The target is a bacterial 4Fe-4S domain-containing protein.

Here is its sequence: MLVDRVHLNLVNIEWMPTSTKFNAIIDLQPDIGDLLPYLATEIRGCTYFHGTNELNYMERGHIIAIRPKQITVTALQDEAEARQVCEELKRMINGVHDRRDSITPTWRKQARVGPLTVYRELPQTNCGECGEPTCMAFAARVVSREMPASHCGPLLLQEYESNRERLWVILEQAEYDVE

And here is the minibinder we start from: NLLEDFKVLRKPFIQEMQQKMISLDSLIKQSGSEELKEARERAVKEFREIFEEFEKKEELLKKLEQ

Co-folded model of the target and the binder:
């Protein structure tokens, strides 16, 4: 296994001194830089350009930046969550390493969607059926990969077929789960 | 509910500020540039000021709900 032991550091977010959330800095012993093109293939919705030494993506409201010897994870609630995410990252990295001979590397990938892009296609009725208080709130959840766009029930109706078709293309190209 | 709407609306801005800090840190690690370190310090100050205004608005909205 490529990544065995790591050093996990929780740090306060410098510009949010009253926040209860933390960032995690995970120091890796091995240099995994050569694996980044393979991670770029396997990680849905990531941004990676070969030579930048950084792959980044969003997962469950966290921004995750993977570098050759370090990983940063943002907006963690506590140490227990940080350790869980850290173990998930280790398993994913080691799994990709084990399968790398069967993975076609990706040298460029850009998969970012802004919340306004999502919002423009939503019904904008603020009906609350998705569990969010507004459609903008729902759009933010979708962009952060916290819930799929199909949780907006009205969007699934024939009335919004054109909006849905445009949004699904955008989200699928950025490798979001729509269902 | 104005308070809940405000909390949701600020979330994408906080995410963008986090992303910009990550990008600056990566560029600084690559180059060691003193200009980029200074830009990072300015960004922290600007983002802190923005976050302080978010906190002030949140407190105001909490009081209006009482």
């Amino acid at each position: 296994m490529l990544v065995d032991r790591v050093h996990l550091n929780l740090v306060n977010i410098e510009w949010m001194p009253t926040s209860t959330k933390f960032n995690a800095i995970i120091d890796l012993q091995p240099d995994i830089g050569d694996l980044l093109p393979y991670l770029a293939t396997e990680i849905r919705g990531c941004t990676y350009f070969h030579g930048t030494n950084e792959l980044n993506y969003m997962e469950r409201g966290h921004i995750i930046a993977i570098r050759p010897k370090q990983i940063t994870v943002t907006a963690l609630q506590d140490e227990a969550e940080a350790r869980q995410v850290c173990e998930e990252l280790k398993r994913m990295i080691n799994g990709v390493h084990d399968r790398r001979d069967s993975i076609t590397p990706t040298w460029r990938k850009q998969a970012r969607v802004g919340p306004l892009t999502v919002y423009r296609e939503l019904p904008q009725t603020n009906c609350g059926e998705c569990g969010e208080p507004t459609c903008m709130a729902f759009a933010a959840r979708v962009v952060s990969r916290e819930m799929p766009a199909s949780h907006c029930g009205p969007l699934l109706l024939q009335e919004y077929e054109s909006n849905r078709e445009r949004l699904w293309v955008i989200l699928e190209q950025a490798e979001y789960d729509v269902e | 509910n104005l308070l809940e709407d405000f909390k949701v609306l600020r979330k994408p801005f906080i995410q963008e500020m986090q992303q910009k800090m990550i990008s600056l840190d990566s560029l600084i690690k690559q180059s060691g540039s003193e200009e980029l370190k200074e830009a990072r310090e300015r960004a922290v100050k600007e983002f802190r000021e923005i976050f302080e205004e978010f906190e002030k608005k949140e407190e105001l909205l909490k009081k209006l709900e009482q």

Every structure and binding outcome that follows is computed by a model, and none has been measured.

Our first mutant is V8W+F47V, and it is predicted to destabilize the complex. In the starting binder, Val8 on the first helix rests against the target's Ala137, while Phe47 on the second helix lies against the target's Trp15. The mutant cannot be placed reliably, so we have no new contacts to inspect. Tryptophan may crowd one site, or valine may fall short at the other. The starting design remains the current lead.

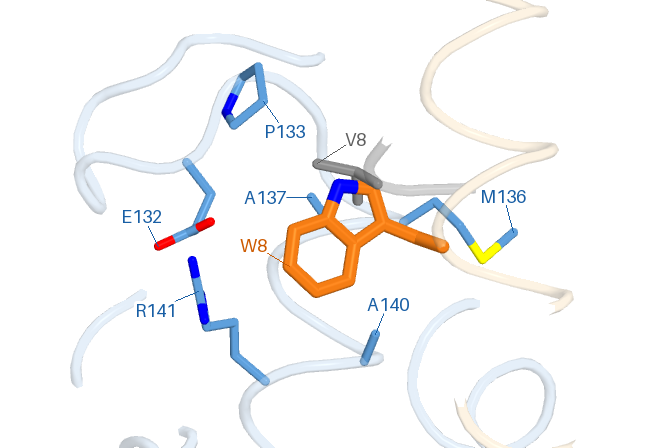
V8W near the target's Pro133, Met136 and Ala137, with the old side chain in gray, the new one in orange and target residues in blue. Here and below, any dashes link polar atoms that lie close in one sampled model; the text follows the consensus of the predictions, so the two can differ.

Next comes R40G+R48Y, which is also expected to hurt. Both arginines sit on the binder's second helix. Arg40 forms a salt bridge with the target's Glu14, and Arg48 hydrogen-bonds to that residue's backbone while leaning on the neighbouring Trp15. Again, no dependable binding arrangement emerges. Removing two positive charges around an acidic residue is a plausible cause, although glycine can also weaken a helix.

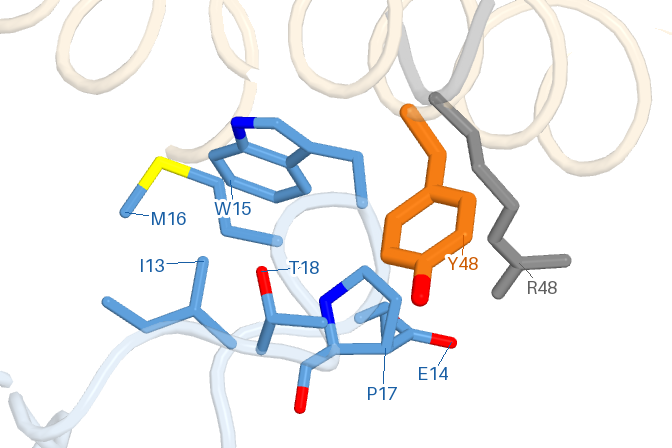
R48Y, with the mutant laid onto the earlier design's pose, beside the target's Glu14, Trp15 and Met16.

Now take K29M, a change predicted to stabilize the complex. Lys29, on the binder's first helix, only grazes the target's Arg67 and Gln70, whereas methionine settles against both. The likely reason is that methionine keeps a long, flexible reach without bringing a positive charge up to an arginine. Elsewhere, the binder's Ile14 picks up the target's Trp15, and the backbone of the binder's Ile22 gains a hydrogen bond to Arg67. We carry K29M forward in the current lead.

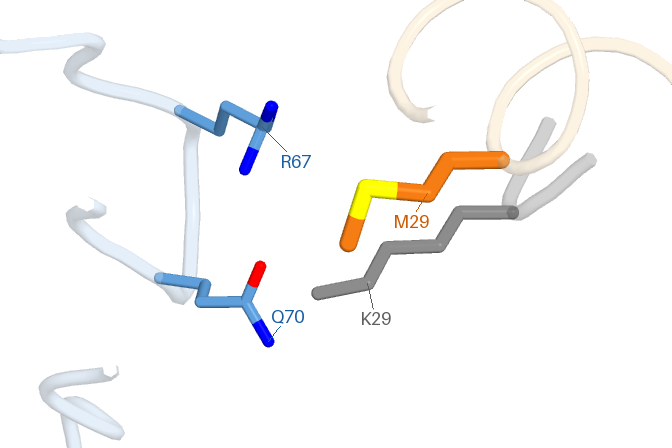
K29M beside the target's Arg67 and Gln70.

With I22Y+R40Y, predicted stability is essentially unchanged. The binder's Ile22 touches Ile63 on a target strand; tyrosine instead lies against the target's Asn23, Ile25 and Thr72 and hydrogen-bonds to Asn23. At binder position 40, a hydrogen bond replaces the salt bridge to the target's Glu14. The whole binder shifts, so that its Asp5 and Leu9 gain contacts while its Lys11 and Ser26 lose polar links to the target's Glu146 and Glu54. Gains and losses seem to cancel, and we keep neither change.

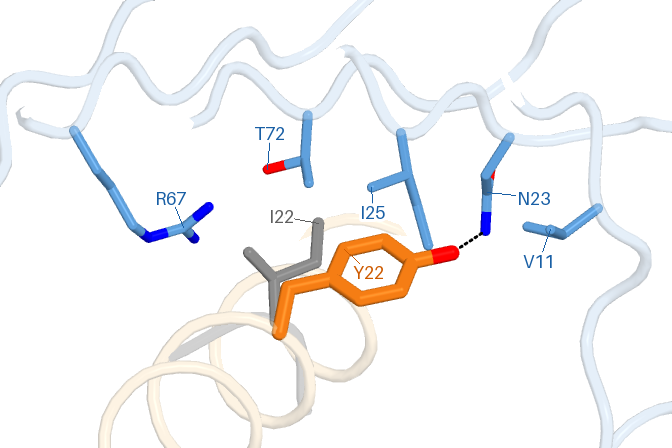
I22Y, with the old binder laid onto the new pose, among the target's Asn23, Ile25, Arg67 and Thr72.

The mutant D5N+D25Y is predicted to destabilize the complex. Both changes are on the binder's first helix. Asp5 rests on the target's Pro133, but asparagine merely brushes the adjacent Thr134. The binder's Asp25 hardly reaches the target's Arg67, while tyrosine lies against it and hydrogen-bonds to the target's Gln70. That sounds attractive, but look at the neighbours: the binder's Met29 loses Arg67, and its Gln30 stops packing against the target's Thr52. The tyrosine may be displacing contacts that are already useful.

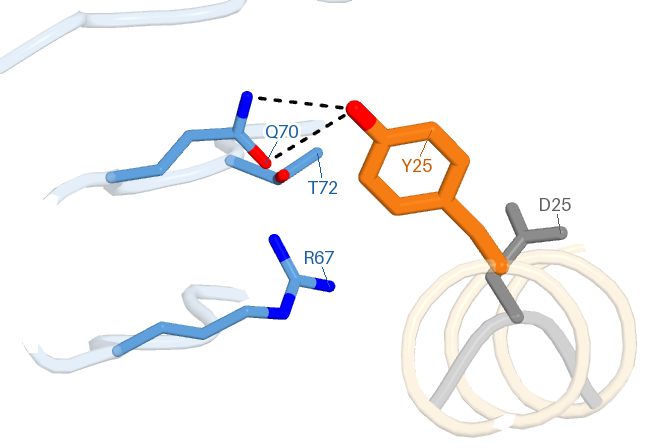
D25Y near the target's Arg67, Gln70 and Thr72.

What about I22V+V44A? This pair is expected to hurt. Valine at binder position 22 meets the target's Asn23 and Thr72 in place of Ile63, and the backbone hydrogen bond to the target's Arg67 disappears. On the second helix, Val44 sits against the target's Glu14, which alanine scarcely reaches. The binder shifts, making some new contacts but losing others, including the one from its Ile14 to the target's Trp15. The smaller side chains probably fill these sites less well, though we cannot say which matters more.

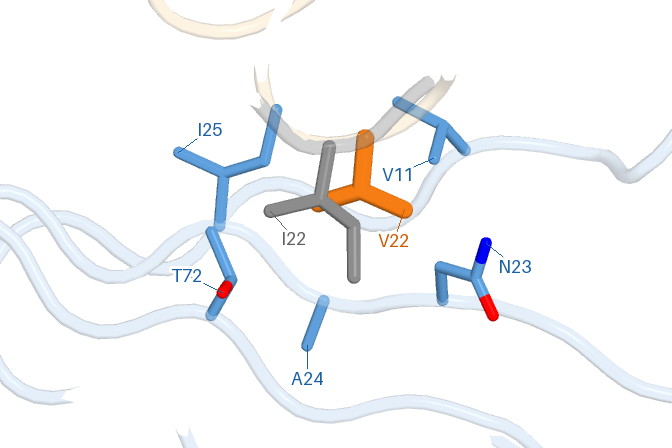
I22V, with the old binder laid onto the new pose, near the target's Asn23, Ile25 and Thr72.

The single change S23R is predicted to destabilize the complex severely. Ser23, on the binder's first helix, has no consistent partner on the target, yet with arginine there the binder has no convincing docked position. The contacts do not explain this. They do warn us that a residue without a partner is not necessarily free to vary.

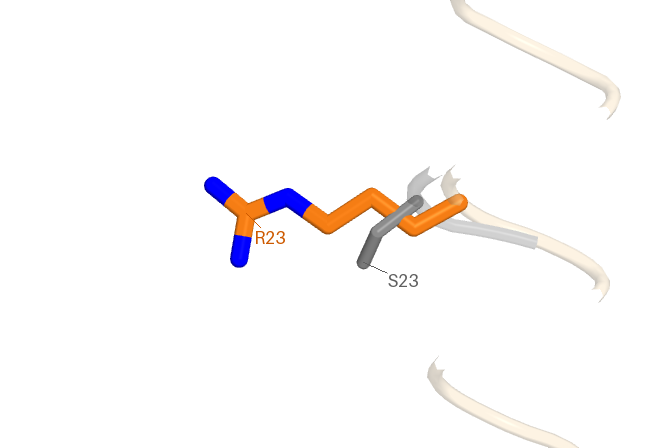
S23R, with the mutant laid onto the earlier design's pose and no target residue close enough to be drawn.

Then we have D25W, expected to hurt a great deal. Where the binder's aspartate just skims the target's Arg67, tryptophan rests on the target's Ile25. The side effects are familiar from the tyrosine mutant: the binder's Ile22 gains the target's Thr72, but its Met29 and Gln30 lose their packing against the target's Arg67 and Thr52. Here the change stands alone, which strengthens the inference that a bulky ring at position 25 disturbs this end of the helix.

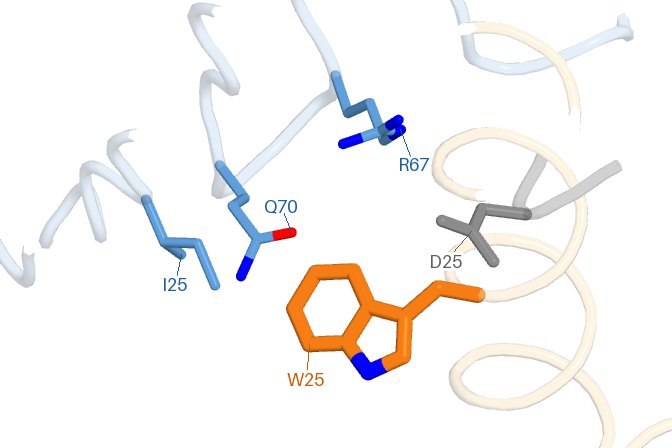
D25W with the target's Ile25, Arg67 and Gln70.

For R48K, the predicted effect is about neutral. Lysine on the binder's second helix keeps the contact with the target's Trp15 but gives up arginine's hydrogen bond to the backbone of the target's Glu14. That suggests the bond is dispensable when a long, positive side chain still lies against the ring. The current lead keeps its arginine.

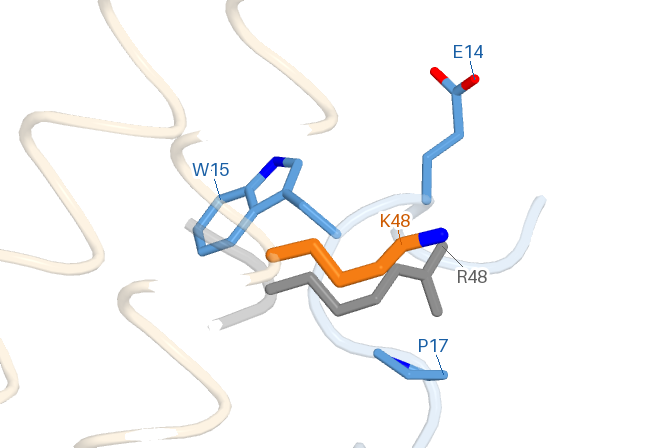
R48K next to the target's Glu14, Trp15 and Pro17.

Moving to K11N+M29W, we get a mutant predicted to destabilize the complex. Lys11, on the binder's first helix, forms a salt bridge with the target's Glu146, though it also sits near the like-charged Arg141 of the target. Asparagine engages neither. Tryptophan at binder position 29 likewise finds no lasting partner, giving up methionine's hold on the target's Arg67 and Gln70. A rigid ring may fit poorly where a flexible chain fits well, but either change could account for the result.

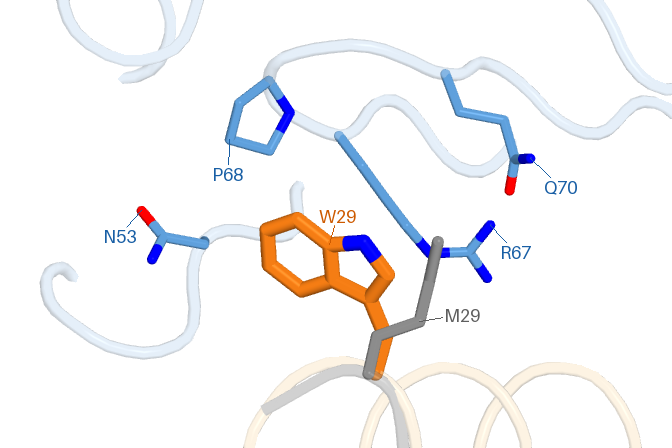
M29W near the target's Asn53, Arg67, Pro68 and Gln70.

Now consider Q18R+Q19W, which is predicted to stabilize the complex. We are in the middle of the binder's first helix. Gln19 touches the target's Ile63, and tryptophan extends that contact across the target's Asn56, Met58 and Arg112. A broad ring suits such a surface, where it can cover nonpolar side chains and lie against an arginine.

At binder position 18, arginine keeps the target's Trp15, loses glutamine's contact with the target's Thr74 and hydrogen bond to Asn23, and approaches the target's positive Lys21. The binder's Lys11 also loses its salt bridge. So the tryptophan looks the likelier source of the gain, but no mutant isolates it. Both changes join K29M in the current lead.

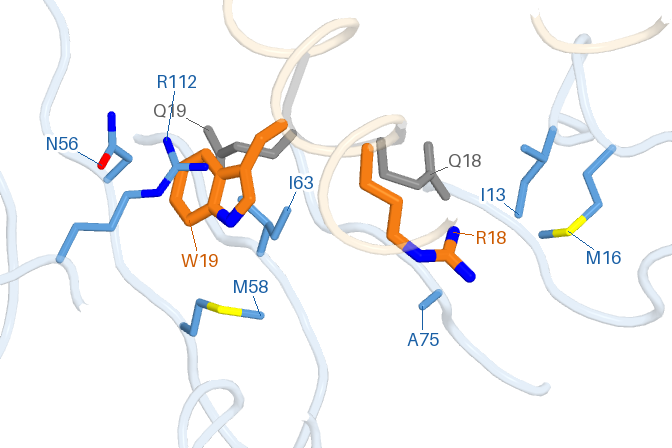
Q18R+Q19W with target residues including Asn56, Met58, Ile63 and Arg112.

On that background, E16Q+V44F is expected to hurt badly. Glu16, on the binder's first helix, forms a salt bridge with the target's Arg112, and neutral glutamine has no regular contact there. Phenylalanine at binder position 44 touches the target's Glu14 and Trp15, as valine already does. Meanwhile the binder's Ile14, Ile22 and Met29 lose packing against the target's Trp15, Ala65 and Gln70, respectively. The missing charge pair could be responsible, as could a large ring nudging the binder out of place.

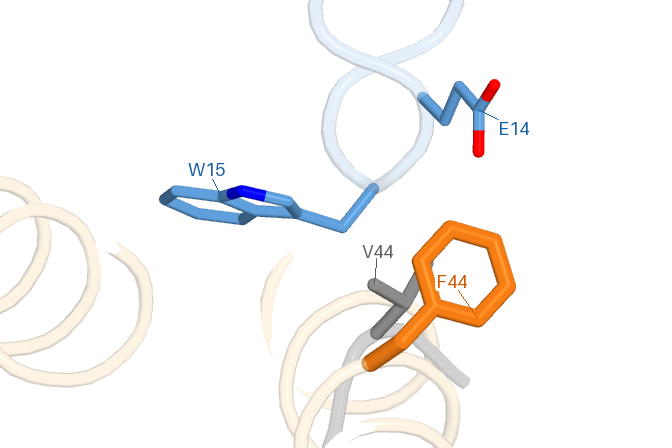
V44F against the target's Glu14 and Trp15.

Our next mutant, R18W+F47I, is predicted to destabilize the complex. Tryptophan at binder position 18 keeps the target's Trp15, removes the charge near its Lys21, and spreads over its Ile13, Asn23, Ile63 and Thr74. Isoleucine at binder position 47 still touches Trp15, while the binder's Ile22 loses Thr74. These contacts give no clear explanation. Both mutants that replace Phe47 fare worse, so its aromatic ring may matter, but each carries a second change.

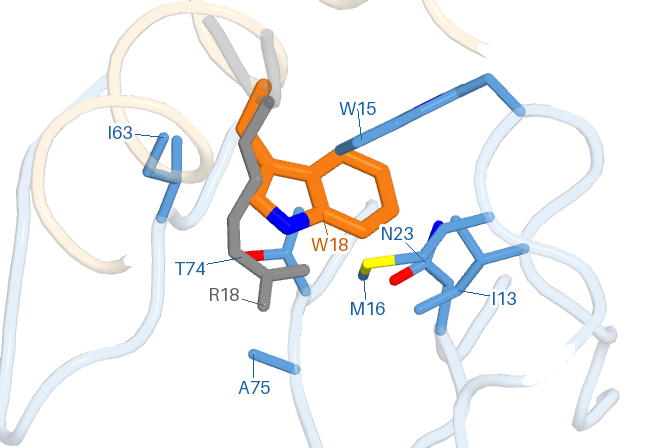
R18W among the target's Ile13, Trp15, Asn23, Ile63 and Thr74.

With W19D+M29E, the complex is predicted to be strongly destabilized. In the current lead, Trp19 covers the patch around the target's Met58 and Ile63, and Met29 lies along the target's Arg67 and Gln70. With acids at both positions, no trustworthy arrangement is found. You might expect the target's nearby arginines to welcome negative charges, but the result suggests that nonpolar packing counts for more at one or both sites.

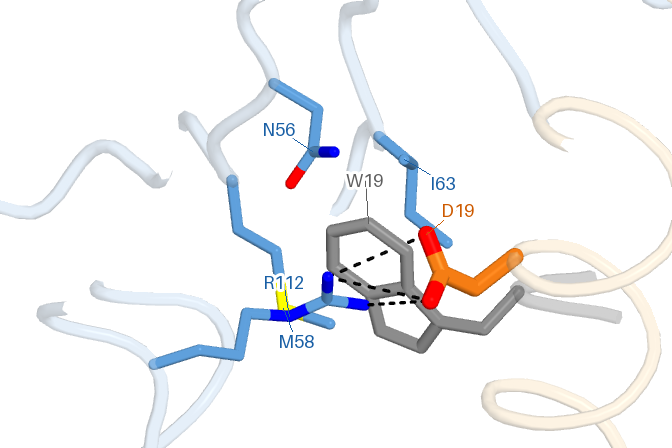
W19D with the target's Asn56, Met58, Ile63 and Arg112.

Then comes P12F+S26T, and this pair is expected to help. Both sit on the binder's first helix. Pro12 touches the target's Met136 in the current lead, whereas phenylalanine lies against the target's Pro115. Aromatic rings stack well on proline, and removing a proline may also steady the binder's helix. Threonine at position 26 preserves serine's hydrogen bonds to the target's Glu54 and Arg67 and adds packing against Glu54, plausibly through its extra methyl group. The binder's Gln15, Met21 and Ile22 give up some contacts. We cannot divide the credit, and both changes are carried forward.

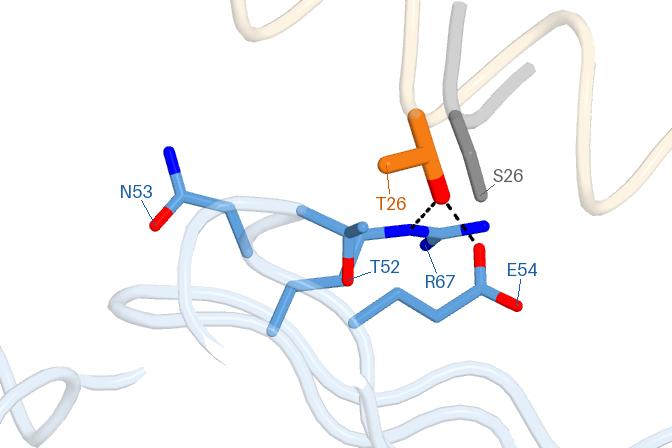
S26T near the target's Thr52, Asn53, Glu54 and Arg67.

The best design overall is therefore P12F+Q18R+Q19W+S26T+K29M. It is predicted to form a far more stable complex than the starting design, and its interface is modelled with confidence.

Here is its sequence: NLLEDFKVLRKFFIQEMRWKMISLDTLIMQSGSEELKEARERAVKEFREIFEEFEKKEELLKKLEQ

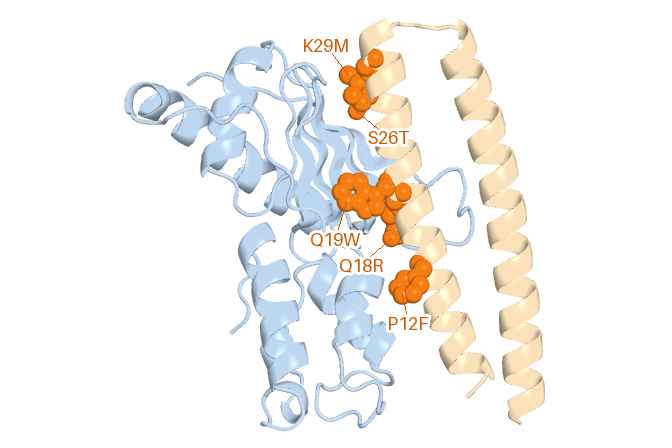
The whole final complex, with the target in pale blue, the binder in pale orange and the side chains that differ from the start as orange spheres.

So what does this target want from a binder? Along the first helix, the predictions favor a flexible, uncharged methionine at position 29 against the target's Arg67 and Gln70, the one gain traced to a single change. They favor tryptophan at 19 over the target's Met58 and Ile63, together with arginine at 18. They also favor phenylalanine at 12 against the target's Pro115, together with a small, hydrogen-bonding threonine at 26 beside the target's Glu54.

Around the target's Glu14 and Trp15, the preferred design keeps nonpolar Ile14, Met17 and Phe47, a modest valine at 44, a polar partner for the glutamate at 40, and a long, positive side chain at 48. It also retains its own Glu16 and Ile22.

The predictions argue against bulky rings at binder position 25 and arginine at 23. With less certainty, because the changes come in pairs, they discourage acids at 19 and 29, tryptophan at 29, a smaller residue at 22, loss of the ring at 47, and either shrinking or enlarging Val44. Throughout, they suggest judging a side chain by what happens to its neighbours' contacts as well as its own.